A nanobody against a NifB/NifX-related protein

The chemical problem at this site was one of competing with water. Our target, a bacterial nitrogenase molybdenum-iron cofactor biosynthesis protein (NifB/NifX-related, possibly a single domain of it), offered a surface where helix, strand and loop meet and where charged, polar and greasy groups lie side by side. A binder that covers such a surface has to make up for the water it displaces.

The target sequence: MKIAIPLVHGKLSQHFGHCEEFVLLEIGADNKSIAGKSLHQPPAHEPGVLPRWLGELGADVIIAGGMGRRAQDLFTDNGIKVVVGAAAEAPEKLVTDYLQNTLVVGENYCDH

The starting nanobody: EVQLVESGGGLVQAGGSLRLSCVASGITRRLYYQAWYRQPPGNERDWVATIKRGSKEYADSVKGRFTVSRDNAKNTLYLQMNSLEPEDTATYYCWDFFRDIWGQGTLVTVSS

Backbone model:
């Protein structure tokens, strides 16, 4: 399992499309621990481009602060589960909390 | 409501074969991510096999003996178990990644 997080200054970017980079954290097959980490420069932000690109990188989950309904559907269409409303935390903390079912999420910052 | 129902478990002699089924009700996803786990008596639940968009992965202990497959028309996940050993004795569970749900399990007992 791979978890994608948009980053600005090493922490979750509030808007997934305006981030400096994406981190992919690889999770062990037992879904308990972080087994690897890679950083990726996103392509130009166009409709459907990021979900397809992350799907091609093997992302299974995206953790984001805000994401509109159409974007959420595009991620789901590419086999990526969407978690919205996460705070601007370090990616390792977000992923650890997600794996332990203790991740606290707030409002979707891009919800209309 | 989505439910997963496993079947096909039973008592079998060592060296024998079984085919487990997991029927999903109410799931209509085009892209799927599903797995088999097993819980040996008195032990933790262990990963067995994963199927994701036609890609298949196996735990080392079952490689070459077990095959995971899916019939999309029947919305059914299969586990073909060959060359069964006493250590394969467990309750077998199917898991759906997107809904994070488990079936009730089907017991497999392999006698020597």
């Amino acid at each position: 399992m791979k978890i994608a997080i948009p980053l600005v200054h090493g922490k979750l970017s509030q808007h997934f499309g305006h981030c400096e980079e994406f981190v992919l954290l690889e999770i062990g097959a037992d879904n308990k621990s972080i087994a690897g980490k890679s950083l990726h420069q996103p392509p130009a932000h166009e409709p459907g481009v990021l979900p397809r690109w992350l799907g091609e990188l093997g992302a299974d989950v995206i953790i984001a602060g805000g994401m509109g309904r159409r974007a959420q559907d595009l991620f789901t269409d590419n086999g990526i589960k969407v978690v919205v409303g996460a705070a601007a935390e370090a990616p390792e903390k977000l992923v650890t909390d997600y794996l332990q079912n203790t991740l606290v999420v707030g409002e979707n910052y891009c919800d209309h | 409501e989505v439910q997963l129902v496993e079947s096909g478990g039973g008592l079998v002699q060592a060296g024998g074969s079984l085919r487990l089924s997991c029927v999903a009700s109410g799931i209509t996803r085009r892209l799927y991510y599903q797995a088999w786990y097993r819980q040996p008596p008195g032990n933790e639940r262990d990963w067995v096999a994963t199927i994701k968009r036609g890609s298949k992965e196996y735990a080392d202990s079952v490689k070459g003996r077990f095959t995971v497959s899916r019939d999309n028309a029947k919305n059914t996940l299969y586990l073909q178990m060959n060359s069964l050993e006493p250590e394969d004795t467990a309750t077998y569970y199917c898991w759906d990644f997107f809904r994070d749900i488990w079936g009730q399990g089907t017991l497999v007992t392999v006698s020597s």

Every structure and every verdict on binding here came from computation, and none from experiment. Residues are numbered sequentially along each chain, not by an antibody scheme. Each candidate carried mutations in the nanobody and was compared with the best one so far, the working design. At first that was the starting nanobody, which could not be placed reliably on the target.

Candidate 1. With R29T and Y33L in CDR1 and F98L in CDR3, predicted affinity was essentially unchanged. Like its parent, this nanobody found no dependable position on the target, so there were no contacts to compare. We kept the starting sequence.

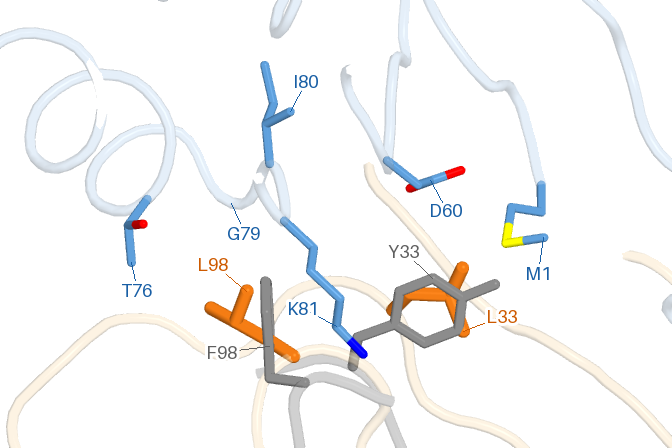
Binder mutations F98L and Y33L near target M1, D60, I80 and K81, with old side chains in gray, new ones in orange and target residues in blue. Only one of the repeated predictions is pictured each time, with dashes for its possible hydrogen bonds; the text follows the consensus of the predictions, so the two can differ.

Candidate 2. Q34M in CDR1 together with F97L in CDR3 was predicted to bind more tightly, and this became the working design. A defined complex now emerged. The binder's L97 lay against target M1, V61 and K81, and its backbone formed a hydrogen bond with K81. Leucine suits such a spot, since methionine, valine and the carbon stem of lysine all offer nonpolar surface. The binder's M34 made no lasting contact, but it could have helped by shaping the nanobody, so neither mutation could take the credit alone.

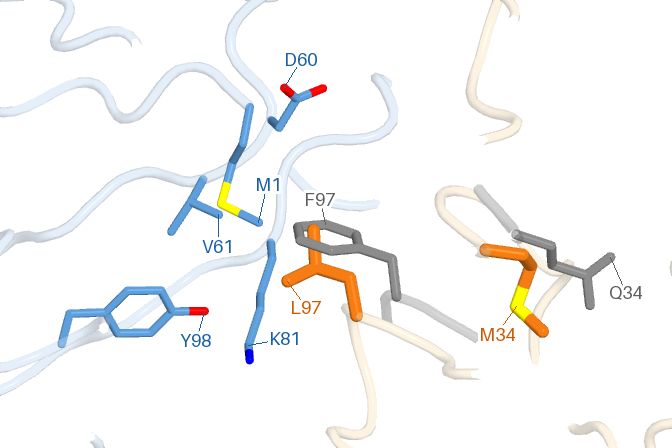
Binder mutations F97L and Q34M, with target M1, D60, V61, K81 and Y98.

Candidate 3. Computed binding went down with R29Y in CDR1 plus L97F and D100E in CDR3. The binder's R29 had formed a salt bridge with target D73 and rested on T76, whereas tyrosine held on to nothing. F97 kept the contacts of leucine, and the longer E100 reached target K81 for a salt bridge. The pose also shifted, giving binder Y32 a hydrogen bond to the target backbone at D77, and binder R53 bonds to the backbone at A59 and G79. Losing R29 may have outweighed these gains, though the shift made blame hard to assign.

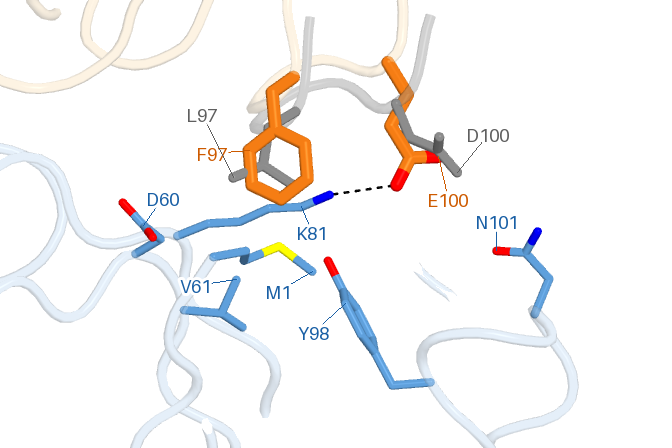
Binder mutations L97F and D100E, with target M1, V61, K81 and N101.

Candidate 4. Combining Y32K in CDR1 with F98L gave a far lower predicted affinity. In the working design, binder Y32 lay on target T76 and G79, while binder F98 covered T76, G79, I80 and K81. Glycine has no side chain, so it leaves backbone exposed for a flat ring to rest on. Both rings were now gone, and so was any reliable placement of the nanobody.

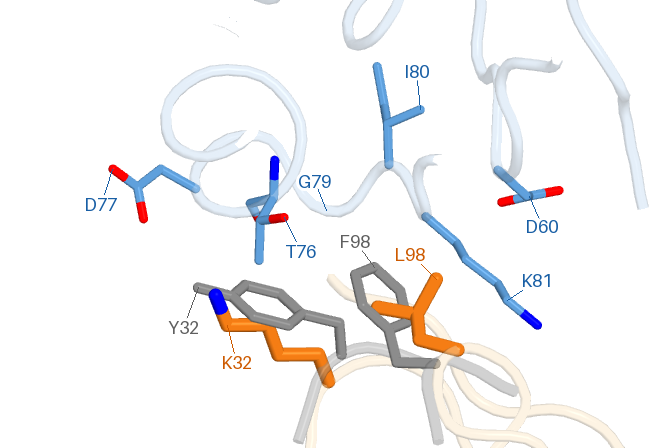
Binder mutations Y32K and F98L laid onto the earlier design's pose, with target T76, G79, I80 and K81.

Candidate 5. The trio Y32F, W95Y and F98V was predicted to bind much more weakly, with no convincing complex. Binder position 32 kept its ring but lost its hydroxyl. In CDR3, W95, which had leaned on target M1, became smaller, and valine could hardly span the patch that F98 had covered. Any of these could have contributed.

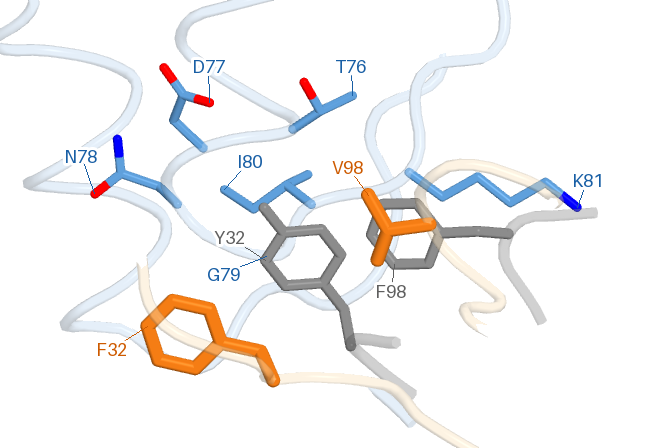
Binder mutations F98V and Y32F, with target T76, D77, G79, I80 and K81.

Candidate 6. For L97M with F98L, computed binding fell sharply and the docking became uncertain. Both new side chains were hydrophobic, yet together they did not stand in for the pair that had covered the target from M1 and V61 across to T76. That suggested shape mattered here as well as greasiness.

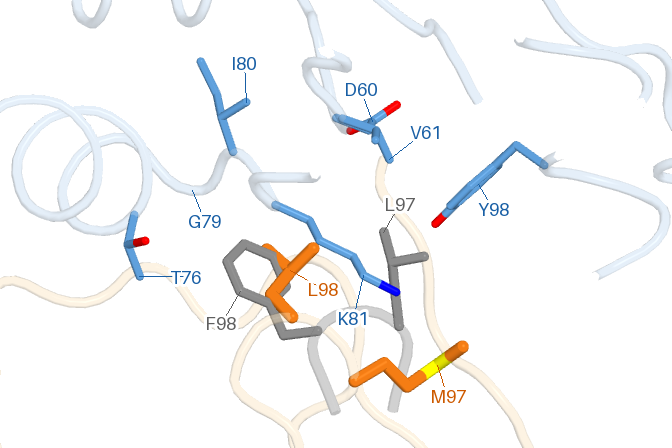
Binder mutations F98L and L97M, with target V61, T76, G79, I80 and K81.

Candidate 7. R53I in CDR2, paired with F98L, left predicted affinity far below that of the working design. The binder's R53 had donated a hydrogen bond to the backbone of target N78, which an isoleucine side chain cannot do. Since the ring at binder position 98 went too, the loss of a clear binding mode could not be pinned on that bond.

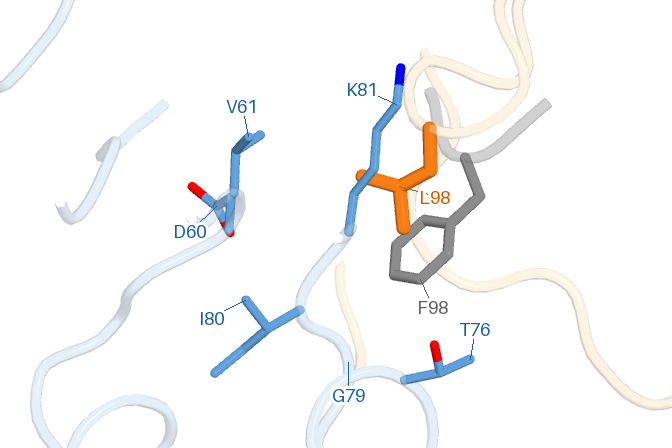
Binder mutation F98L laid onto the earlier design's pose, with target T76, G79, I80 and K81.

Candidate 8. When we came to Y32R and L97Q, computed binding dropped steeply, and no trustworthy pose remained. Arginine replaced the ring over target T76 and G79 with a flexible, charged chain. Glutamine put an amide where leucine had met target M1 and V61, and burying an amide without a hydrogen-bond partner is generally costly.

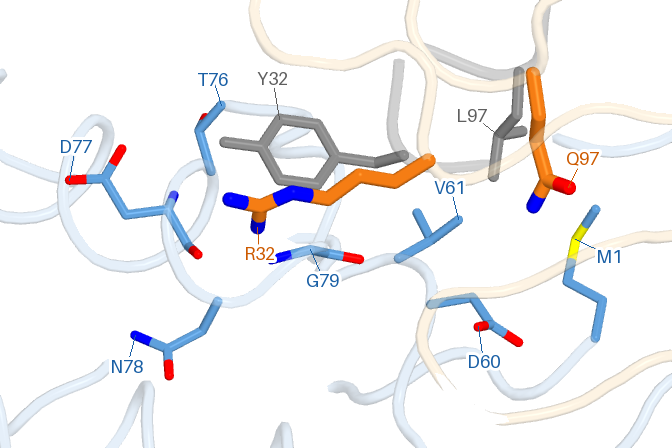
Binder mutations L97Q and Y32R laid onto the earlier design's pose, with target M1, V61, T76 and G79.

Candidate 9. A nanobody carrying L97P and F98L was predicted to bind far more weakly. Proline restricts the backbone and has no amide hydrogen, so it may have disturbed the backbone hydrogen bond from binder position 97 to target K81. The neighboring ring was missing as well, and the model settled on no clear arrangement.

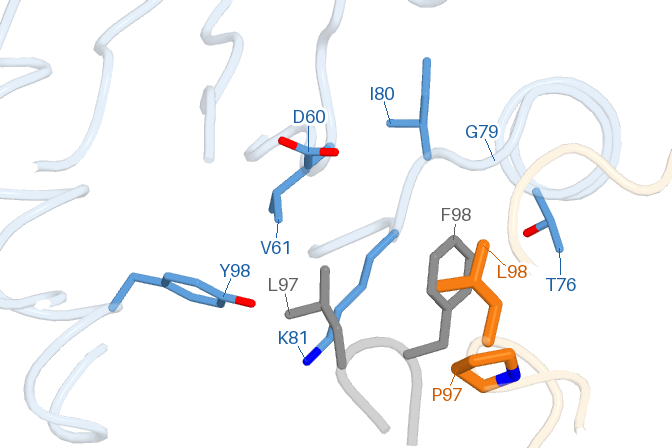
Binder mutations F98L and L97P, with target V61, G79, I80 and K81.

Candidate 10. Predicted affinity was much lower for Y32F with D100R, and the complex lost its definition. The binder's D100 had only brushed target K81 and N101, but arginine there would bring a positive charge close to that lysine. Repulsion was one plausible cause, and removal of the hydroxyl from binder Y32 was another.

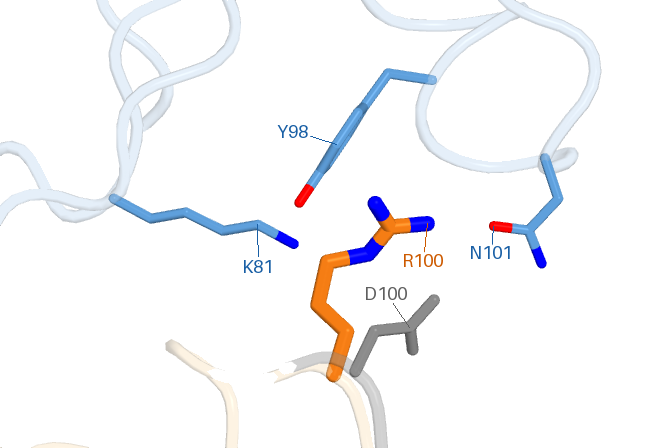
Binder mutation D100R laid onto the earlier design's pose, with target K81, Y98 and N101.

Candidate 11. Two tyrosines in CDR2, K52Y and R53Y, sent computed binding far down. The binder's K52 had lain against target D60 and formed a salt bridge with it, while R53 had bonded to the backbone of target N78. Neutral, bulky rings could not supply that charge pairing, which may be why the nanobody no longer docked with any certainty.

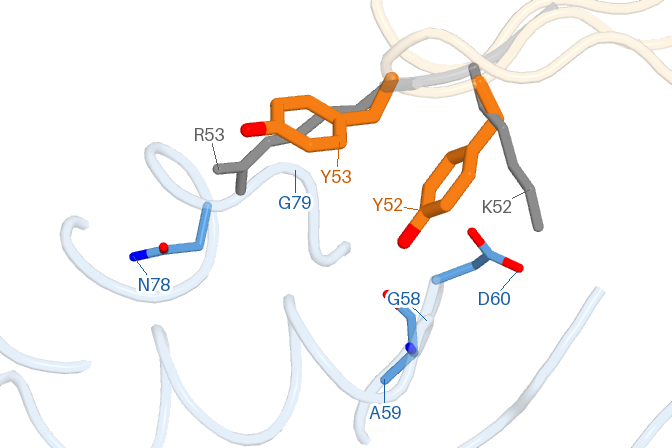
Binder mutations R53Y and K52Y laid onto the earlier design's pose, with target G58, D60, N78 and G79.

Candidate 12. The combination of Y33H, R53L and F98N was predicted to bind much more weakly and had no reliable pose. It shrank the binder ring that lay on target D60, removed the donor to the backbone of target N78, and set a small polar side chain where F98 had covered target G79 and I80. These effects could not be separated.

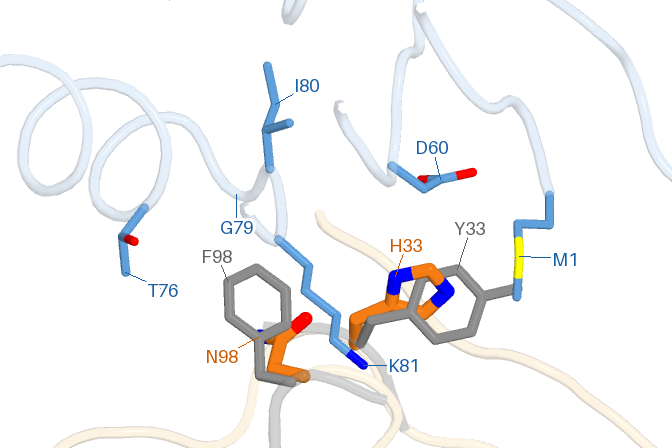
Binder mutations F98N and Y33H laid onto the earlier design's pose, with target D60, T76, G79, I80 and K81.

Candidate 13. With the single mutation R99D in CDR3, predicted affinity was higher, and we carried it into the working design. Neither the arginine nor the aspartate touched the target consistently. The visible difference was at binder Y32, which gave up its packing against target T76 and gained a hydrogen bond to the backbone of D77. The charge reversal may have acted through loop shape or longer-range electrostatics, but the contacts did not show how.

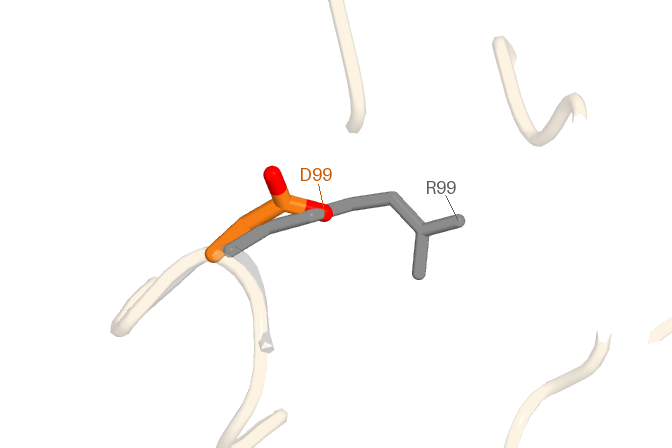
Binder mutation R99D, with no target residue close enough to be drawn.

Candidate 14. L97A on its own made computed binding go down by a wide margin, and the nanobody could no longer be placed with confidence. Alanine retains the backbone groups that can bond to target K81, but its methyl group covers little of M1 and V61. As a lone mutation, it gave good grounds to infer that this position needed nonpolar bulk.

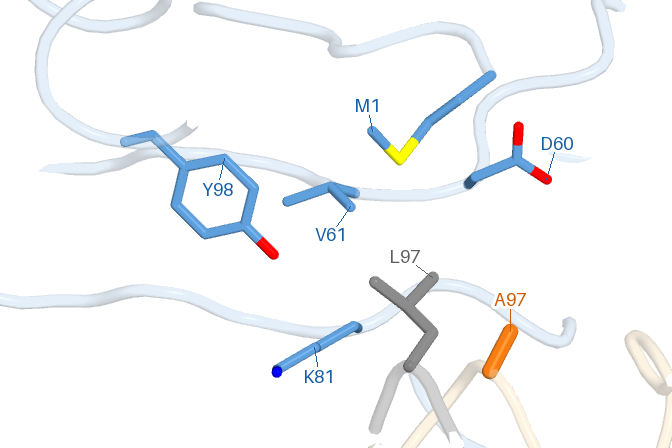
Binder mutation L97A, with target M1, D60, V61 and K81.

Candidate 15. R30P in CDR1, with R53Q and K56T in CDR2, was predicted to bind more tightly and became the working design. Binder positions 30 and 56 had no steady hold on the target before or after. Q53 only grazed target N78 and G79, so the hydrogen bond made by R53 had proved dispensable in this combination. The contacts did not explain the gain. Proline may have stiffened CDR1, or shedding three positive charges may have helped.

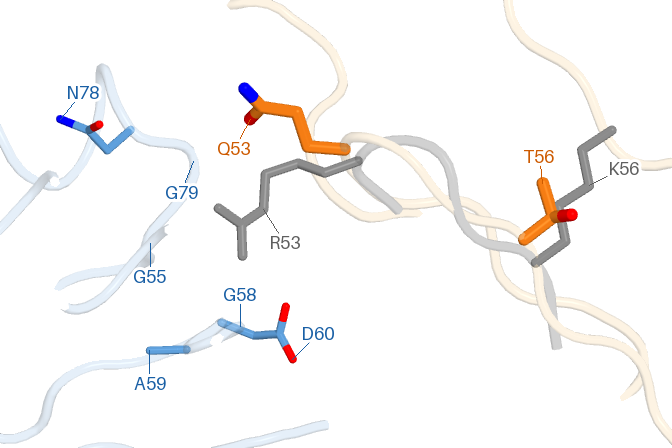
Binder mutations R53Q and K56T, with target G58, D60, N78 and G79.

Candidate 16. For F98Q alone, predicted affinity was far lower, with no credible complex. Glutamine has reach, but lacks the broad nonpolar face that phenylalanine had laid across target T76, G79, I80 and K81. This isolated the position, and suggested that losing the ring had also contributed to the earlier large drops that involved binder F98.

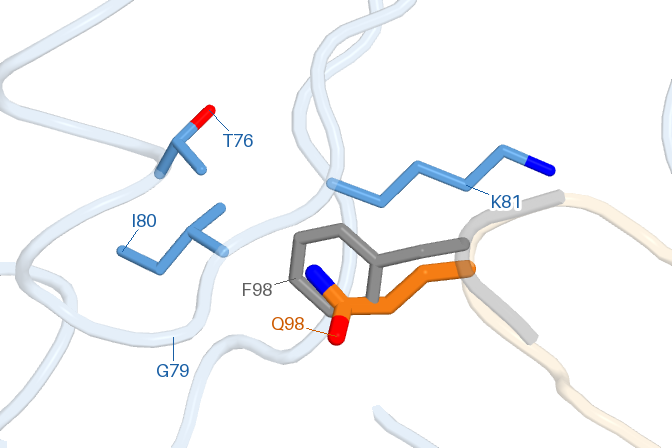
Binder mutation F98Q laid onto the earlier design's pose, with target T76, G79, I80 and K81.

The best design overall was candidate 15, which carried R30P, Q34M, R53Q, K56T, F97L and R99D. It was predicted to bind far more tightly than the starting nanobody, although its modelled interface was only moderately confident.

Its sequence: EVQLVESGGGLVQAGGSLRLSCVASGITRPLYYMAWYRQPPGNERDWVATIKQGSTEYADSVKGRFTVSRDNAKNTLYLQMNSLEPEDTATYYCWDLFDDIWGQGTLVTVSS

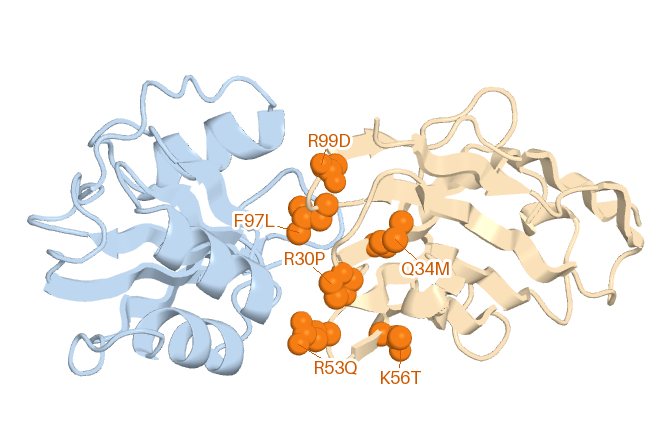
The whole final complex, with the target in pale blue, the binder in pale orange and the side chains that differ from the start as orange spheres.

So what did this target want? The predictions favored a nonpolar pair in CDR3 above all. Binder position 97 needed a sizeable hydrophobic side chain against target M1, V61 and K81, along with a backbone hydrogen bond to K81. Leucine served, and phenylalanine made the same contacts in a design predicted to be weaker. Position 98 did best as phenylalanine, spread over target T76, G79, I80 and K81.

Around that pair, the models favored tyrosine at binder position 32, resting on target G79 and bonding to the backbone of T76 and D77. Binder Y33 lay against target M1 and D60, and binder K52 supplied a positive partner for D60. These three were only ever changed alongside other residues, so their individual weight was less certain. In the framework, never mutated here, Y37 bonded to target N31 and W47 rested on target A29.

The predictions argued against a small side chain at binder position 97 or a polar one at 98, and more tentatively against any other loss of the ring at 98, replacing Y32 or K52, or putting a positive charge at position 100 beside target K81. They favored trimming positive charge at loop positions with little hold on the target, while keeping the lysine that paired with target D60.